The target is a bacterial AMP-dependent synthetase/ligase domain-containing protein.

Target sequence: MYPGEIAKSTPDKPAIIMSDTGESMSFLELHEYAERMANLFQAAGLKPGDHVALCLENRMEFLPICWGAHYAGLYYTAISSRLTAPEMAYIINDCGAGAFITSTYKAQEAIELEDDIPHVFAT

Starting nanobody, numbered sequentially along the chain: QVQLQESGGGLVQPGGSLRLSCAASGFNVEYKTMGWFRQAPGKEREFVAASFSFFGQTNYADSVKGRFTISTDNAKNTVYLQMNSLNSGDTAVYYCAAVASSLYAMLKPEKYSYWGQGTQVTVSS

Here is the predicted structure of the unmutated complex.
Amino acid sequence: MYPGEIAKSTPDKPAIIMSDTGESMSFLELHEYAERMANLFQAAGLKPGDHVALCLENRMEFLPICWGAHYAGLYYTAISSRLTAPEMAYIINDCGAGAFITSTYKAQEAIELEDDIPHVFAT
Amino acid sequence: QVQLQESGGGLVQPGGSLRLSCAASGFNVEYKTMGWFRQAPGKEREFVAASFSFFGQTNYADSVKGRFTISTDNAKNTVYLQMNSLNSGDTAVYYCAAVASSLYAMLKPEKYSYWGQGTQVTVSS
């Protein structure tokens, strides 16, 4: 079941609710975020069947970004935020990820430790 | 083919304002980290400001915070630098730059793959 299908019938229905803050995202907002992320991945040159890596520390953005990857025909690998930068770099390279999406702090660490990561995005 | 073209430089009195423009072609500025750098005579090229319009992110050198504003018009594929309260220390050639990959908060010029030709800003003293 795709967020875009639910957004057509129940656009304002909550899709994500953060248990710690009460912040929420509707199905329409989820779908629109996923569409924007798919466009970003395609602009970075990613093609259906390519891979992305995600390290998002229980953030609301995690699900919309996963759906954005799905909309663009990409595979994703979720990486634990408790891993070190060298451990993350190993996983990113092992899955052949063409982009890495993470927090500002982790993006800076990745840049310092792995010069050849093609695209690093910080949310 | 990626091209960046700066404009809007010139001579300005201390306390004055200028707006620099950077027209981009060959890519969409919304999806790239765009930066402004400057180089005064006899000095190394230094970071001024950067933006990643997709997530609405900006970063500024301490020396320009509160005086300069980076912005983007995605429809015109153009990045701007609004420079207010100019002083003699702002005299330099200003360069627009883009990162081939979309990286947040890039402060070092060697991380940028594409550069404009530069536009001269001169603040009379």

All structures and all changes in binding reported here are computed, from a model that scores predicted interfaces; none has been measured.

## Design 1: F52→L/F54→L

With F52→L/F54→L, predicted affinity is greatly diminished versus the working design, which stays as it was. Both positions lie in CDR2. F52 packs against target F121, while F54 packs against target R36, M37 and L40 and makes a backbone hydrogen bond to R36. The model finds no reliable placement for the double variant, so its new contacts cannot be read. Leucine is hydrophobic but not aromatic, and the loss of two rings may be the problem; the pair does not show which one matters more.

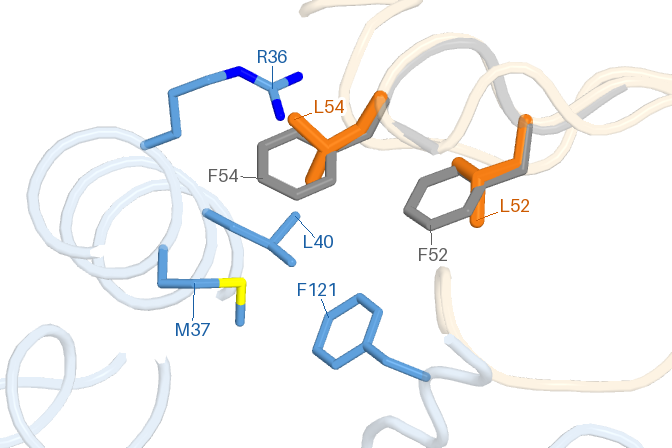
Close-up of F52→L/F54→L laid onto the earlier design's pose, with the old side chains in gray, the new ones in orange and target residues R36, M37, L40 and F121 in blue. In every panel, a dashed line is a polar contact in that particular model; the text follows the consensus of the predictions, so the two can differ.

## Design 2: F54→Y/F55→M

In the F54→Y/F55→M variant, the interaction with the target is predicted to be far weaker, and the working design is kept. F54 sits over target R36, M37 and L40 as before. Its CDR2 neighbor F55 packs against target M37, A122 and T123. Once again the predicted complex is too uncertain to show what replaces these contacts. Tyrosine keeps the ring but adds a polar hydroxyl, and methionine is hydrophobic without a ring; either change may suit this largely nonpolar surface less well.

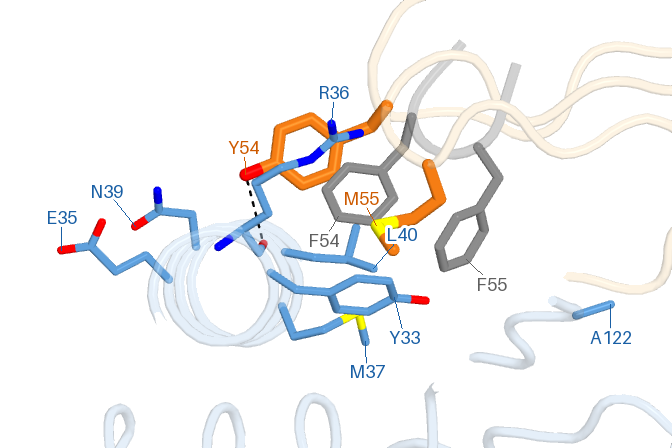
Close-up of F54→Y/F55→M near target residues R36, M37, L40 and A122.

## Design 3: F54→N/S101→A

The binder bearing F54→N/S101→A is predicted to underperform the working design by a wide margin, so neither substitution is carried forward. F54 supplies the CDR2 packing on target R36, M37 and L40. In CDR3, the S101 side chain hydrogen-bonds to the backbone of target P118, and the residue also packs on H119. No dependable pose emerges for the variant. A likely reason is that asparagine is small and polar where a large aromatic had been, while alanine cannot make the serine side chain's hydrogen bond.

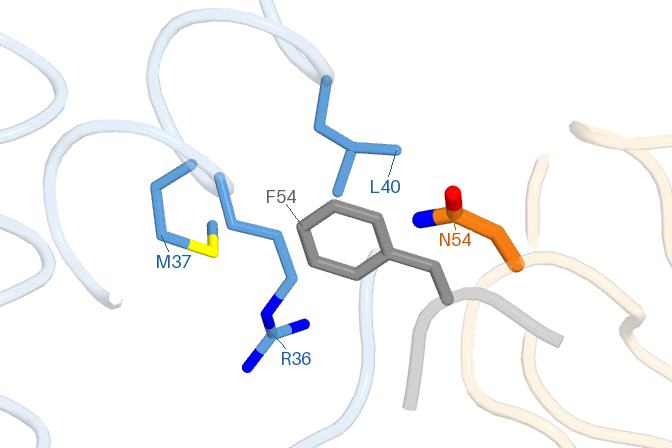
Close-up of F54→N near target residues R36, M37 and L40.

## Design 4: A100→V/L103→I

For the A100→V/L103→I variant, the interface is predicted to bind about as well as before, and the working design is retained. Both positions are in CDR3. Residue 100 grazes target H119 with either side chain. L103 makes only slight contact with target V120, whereas I103 packs on F121 and forms a backbone-to-backbone hydrogen bond with V120. Nearby, Y104 gains packing on V120 and S101 gains a backbone hydrogen bond to H119, but S101 loses its side-chain bond to P118 and its packing on H119. These gains and losses may roughly cancel.

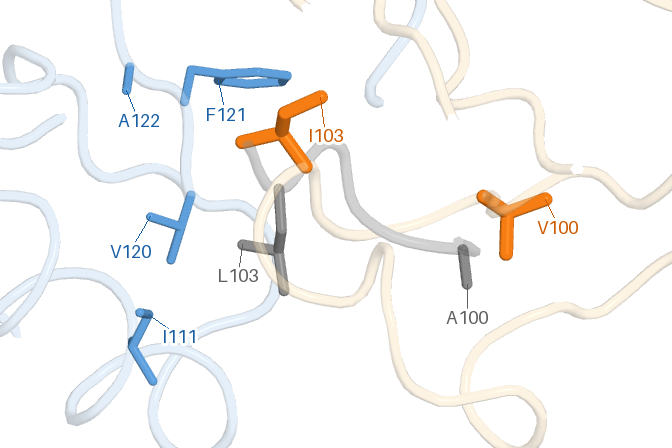
Close-up of A100→V/L103→I near target residues I111, V120, F121 and A122.

## Design 5: A100→S/P109→A

With A100→S/P109→A, predicted affinity is improved over the previous best, and this variant becomes the working design. A100 only skims target H119; S100 makes a backbone hydrogen bond to it. Residue 109, also in CDR3, has no steady target contact before or after. The new bond may contribute, but it comes from the backbone rather than the serine side chain, and the two substitutions are not tested apart.

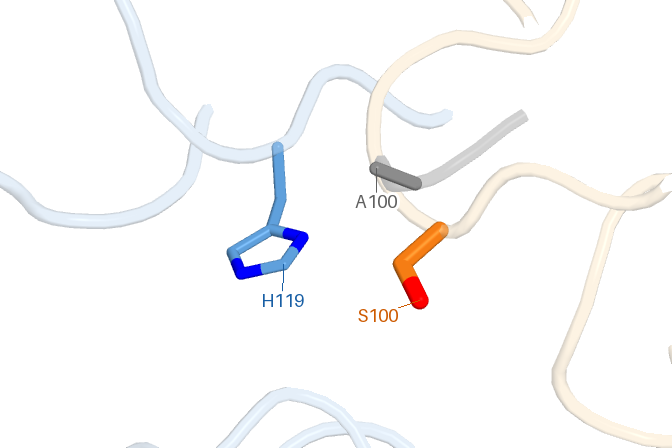
Close-up of A100→S near target residue H119.

## Design 6: F55→S/S101→Y/Y104→V/A105→Y

In the F55→S/S101→Y/Y104→V/A105→Y variant, the interaction is predicted to be much weaker, and the working design does not change. F55 packs on target M37, A122 and T123. In CDR3, S101 lightly touches P118, H119 and V120, Y104 packs on A107, I111 and A122, and A105 makes a backbone hydrogen bond to E114. The variant has no trustworthy pose. Its substitutions remove two aromatic side chains and put bulky ones where small residues had been, which could disrupt the fit, though four simultaneous changes cannot be ranked.

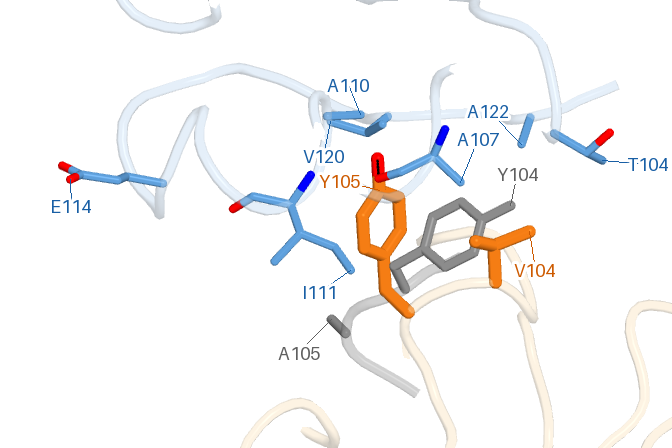
Close-up of Y104→V/A105→Y near target residues A107, I111, E114 and A122.

## Design 7: F54→L/K111→F

The binder bearing F54→L/K111→F is predicted to fall far short of the working design, which is kept. F54 holds its place over target R36, M37 and L40. K111, in CDR3, forms salt bridges with target E114 and D115. The variant's binding arrangement is unresolved. Phenylalanine has no charge to pair with the two acids, and leucine again lacks F54's ring, so both changes plausibly hurt.

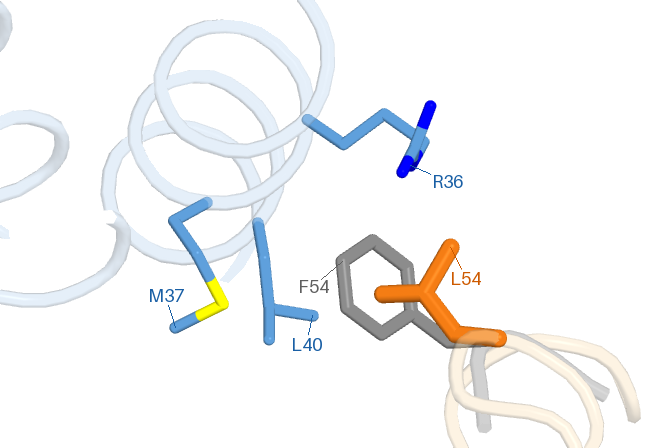
Close-up of F54→L near target residues R36, M37 and L40.

## Design 8: K32→F/L107→T

For the K32→F/L107→T variant, the interface is predicted to bind better, and the pair is carried forward. K32, in CDR1, has no steady target contact, whereas F32 lightly touches target A43. Residue 107, in CDR3, stays clear of the target either way. A hydrophobic ring may suit the space beside A43 better than a charged lysine, but so slight a contact does not fully explain the gain, and L107→T may share in it.

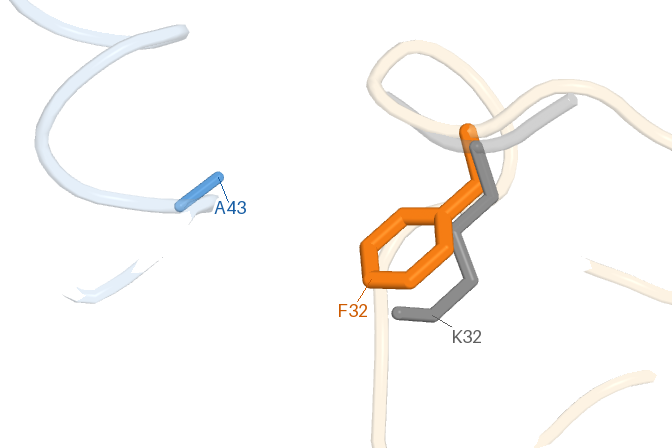
Close-up of K32→F near target residue A43.

## Design 9: E30→D/F54→Y/S101→P/L103→S

With E30→D/F54→Y/S101→P/L103→S, predicted affinity is greatly diminished versus the working design, which stands. E30, in CDR1, forms a salt bridge with target R36, next to F54's packing site. The S101 side chain now hydrogen-bonds to the backbone of V120, and L103 packs on A110, I111 and V120. The model cannot place the variant with confidence. Aspartate keeps the negative charge on a shorter side chain, but proline cannot make serine's side-chain bond and serine is a poor hydrophobic substitute for leucine. The separate effects remain unknown.

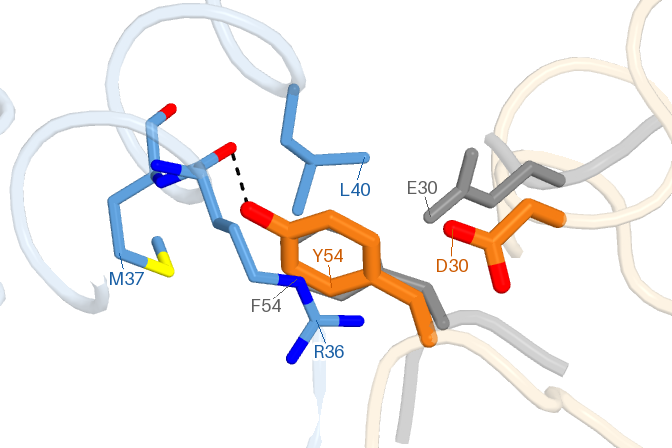
Close-up of E30→D/F54→Y near target residues R36, M37 and L40.

## Design 10: G56→D/V99→I

In the G56→D/V99→I variant, the interaction is predicted to be essentially preserved, and the working design is retained. Neither G56 in CDR2 nor V99 in CDR3 has a steady target contact, and neither replacement gains one. Elsewhere, Y104 exchanges packing on target T104 for I111, and A105 gains a backbone hydrogen bond to E114, while K111 loses its packing on and salt bridge with E114. The mixed changes are consistent with little net effect.

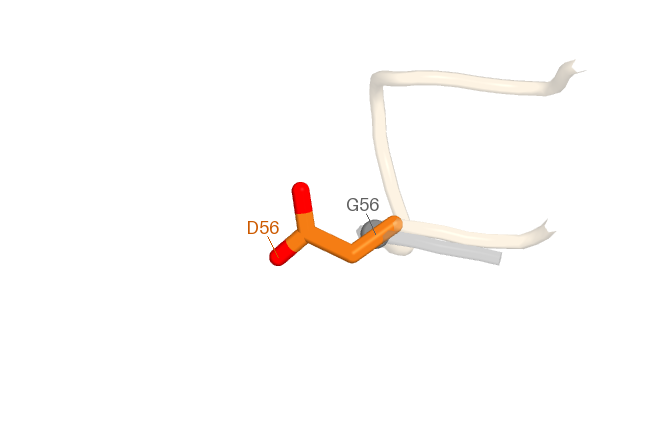
Close-up of G56→D, with no target residue near enough to be drawn.

## Design 11: S100→G/Y104→Q

The binder bearing S100→G/Y104→Q is predicted to underperform the working design greatly, and it is set aside. S100 has both backbone and side-chain hydrogen bonds to target H119; G100 merely grazes that residue. Y104 packs on T104 and A107, while Q104 only brushes A122. The S101 bond to the V120 backbone and S102 packing on F121 also disappear. Glycine has no side chain for hydrogen bonding and glutamine no ring, which fits the broad loss of CDR3 contacts.

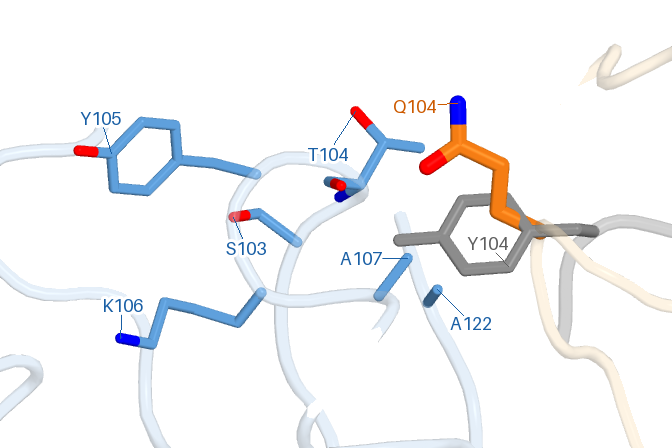
Close-up of Y104→Q near target residues T104, A107 and A122.

## Design 12: Y31→I/L103→I

For the Y31→I/L103→I variant, the interface is predicted to bind far worse, so the working design remains. Y31, in CDR1, packs on target N39, L40 and A43; I31 keeps the first two but loses A43. L103 packs on A110, I111 and V120, whereas I103 has no steady contact. K111 also loses packing on E114. Isoleucine is smaller than tyrosine and not aromatic, which may explain the reduced CDR1 coverage, but the CDR3 losses occur alongside it.

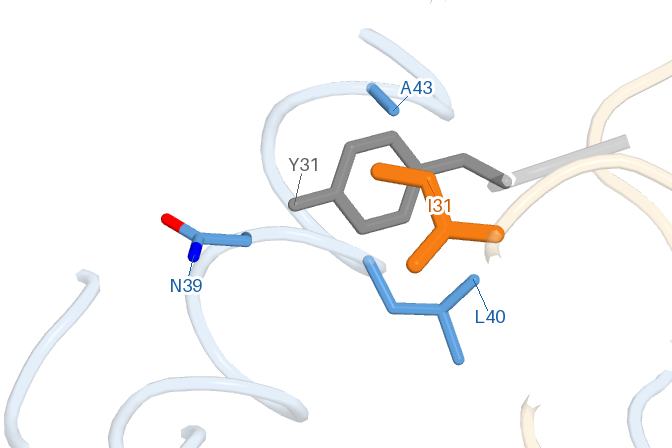
Close-up of Y31→I near target residues N39, L40 and A43.

## Design 13: E30→Y/S101→L

With E30→Y/S101→L, predicted affinity is greatly diminished versus the working design, which is kept. The E30 salt bridge with target R36 gives way to a glancing touch from Y30. The S101 side-chain bond to the V120 backbone is replaced by L101 packing on H119. Y104 gains packing on A110 and I111, yet F54 loses its backbone bond to R36. Losing the negative charge opposite R36 and the polar serine may outweigh the added hydrophobic contacts.

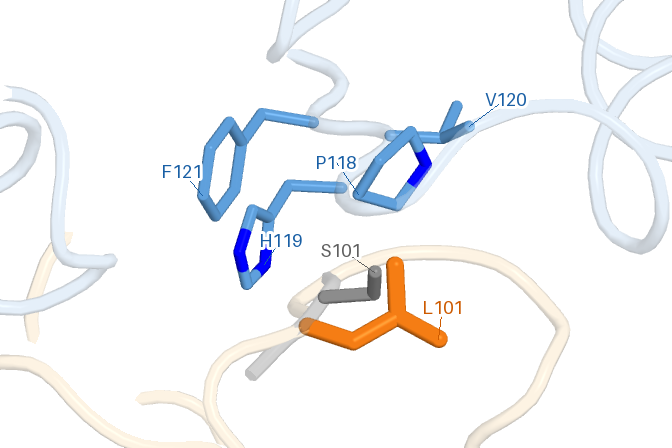
Close-up of S101→L near target residues P118, H119, V120 and F121.

## Design 14: N28→T/T33→S/G56→D/L103→P

In the N28→T/T33→S/G56→D/L103→P variant, the interaction is predicted to be strengthened, and all four substitutions enter the working design. Residues 28 and 33 in CDR1 and 56 in CDR2 have no steady target contact before or after. L103 packs on target A110, I111 and V120; P103 touches none of them steadily. S100 gains packing on A44, but Q57 loses a side-chain bond to the T123 backbone and K111 its salt bridge with E114. The contacts do not explain the improvement, nor can it be assigned to one substitution.

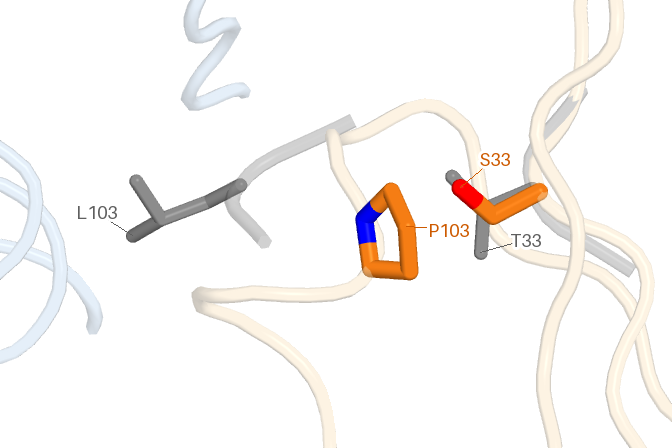
Close-up of T33→S/L103→P, with the old binder laid onto the new pose and no target residue near enough to be drawn.

## Design 15: S100→T/S101→A

The binder bearing S100→T/S101→A is predicted to underperform the working design, which is unchanged. T100 keeps the packing on target A44 and the backbone hydrogen bond to H119, and adds a side-chain bond to H119. A101, however, loses the S101 side-chain bond to the V120 backbone and only skims V120 and F121. Alanine's inability to replace that bond is a plausible reason for the decline, despite a new Y31 hydrogen bond to N39.

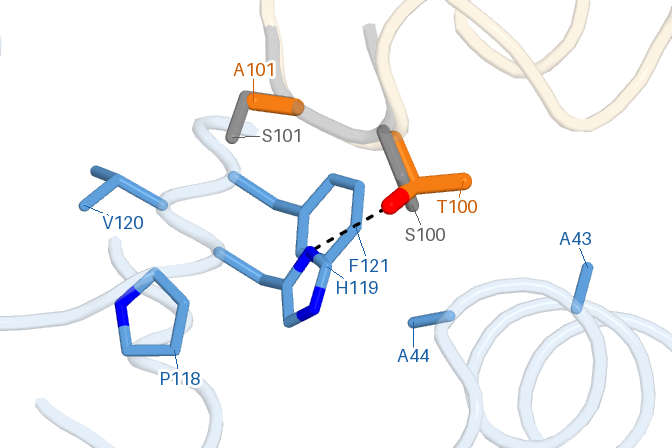
Close-up of S100→T/S101→A near target residues A44, H119, V120 and F121.

## Design 16: E30→W/Y31→F/S101→G/A105→T

For the E30→W/Y31→F/S101→G/A105→T variant, the interface is predicted to bind far worse, and none of the four is carried forward. W30 loses the salt bridge with target R36, and G101 loses the side-chain bond to the V120 backbone. F31 still packs on N39, L40 and A43, while residue 105 shifts from V120 to A110 and I111. The F54 backbone bond to R36 is lost too. The missing charge and missing polar side chain may both contribute.

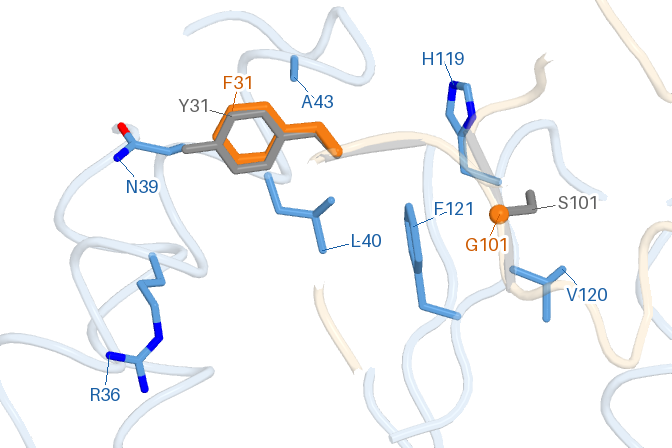
Close-up of Y31→F/S101→G near target residues N39, L40, A43 and V120.

## Design 17: Y31→S/F54→Q

With Y31→S/F54→Q, predicted affinity is greatly diminished versus the working design, which again stays in place. Y31 packs on target N39, L40 and A43, beside F54 on R36, M37 and L40. No credible pose shows what the replacements do. Both are polar and neither is aromatic, so they probably cover this helical surface poorly.

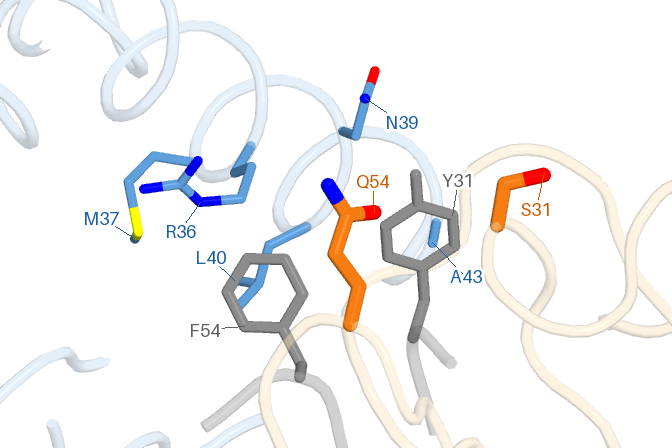
Close-up of Y31→S/F54→Q near target residues R36, M37, N39, L40 and A43.

## Final design and lessons

The best design is the one reached with N28→T/T33→S/G56→D/L103→P, which also carries A100→S/P109→A and K32→F/L107→T. Its predicted affinity is far better than that of the starting nanobody.

Final sequence: QVQLQESGGGLVQPGGSLRLSCAASGFTVEYFSMGWFRQAPGKEREFVAASFSFFDQTNYADSVKGRFTISTDNAKNTVYLQMNSLNSGDTAVYYCAAVSSSPYAMTKAEKYSYWGQGTQVTVSS

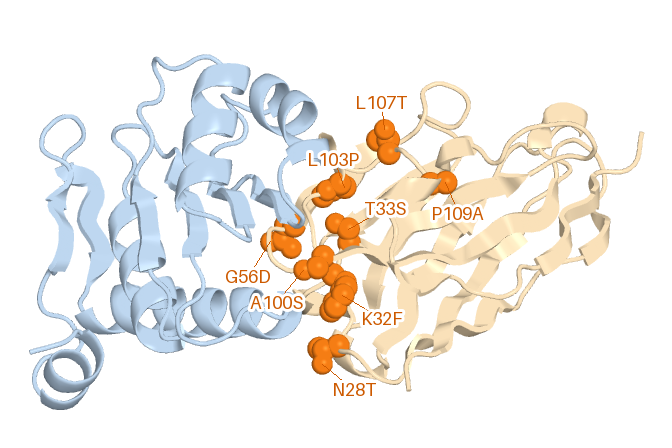
The whole final complex, with the target in pale blue, the binder in pale orange and the side chains that differ from the start as orange spheres.

For this target, the predictions favor an aromatic patch from CDR1 and CDR2 over the helix residues R36, M37, N39, L40 and A43. Phenylalanine is the safest choice at 54: leucine, tyrosine, asparagine and glutamine all appear only in much weaker variants, though always with other changes. F52 and F55 also look worth keeping, on thinner evidence. At 31, an aromatic residue is favored over isoleucine or serine; phenylalanine keeps tyrosine's contacts, but its own effect is unresolved.

Charge should match the target. Glutamate at 30 pairs with R36, and lysine at 111 pairs with D115, so uncharged replacements at either position are best avoided. In CDR3, serine at 101 suits the exposed backbone of the H119–A122 strand; every replacement tried there accompanies a loss. Serine at 100 is a good partner for H119, and tyrosine at 104 is better left alone.

Position 103 is more tolerant. Its leucine packing can be lost in an improved design, so a contact count alone is a poor guide. Substitutions away from the interface can also accompany gains, but which of them help remains open.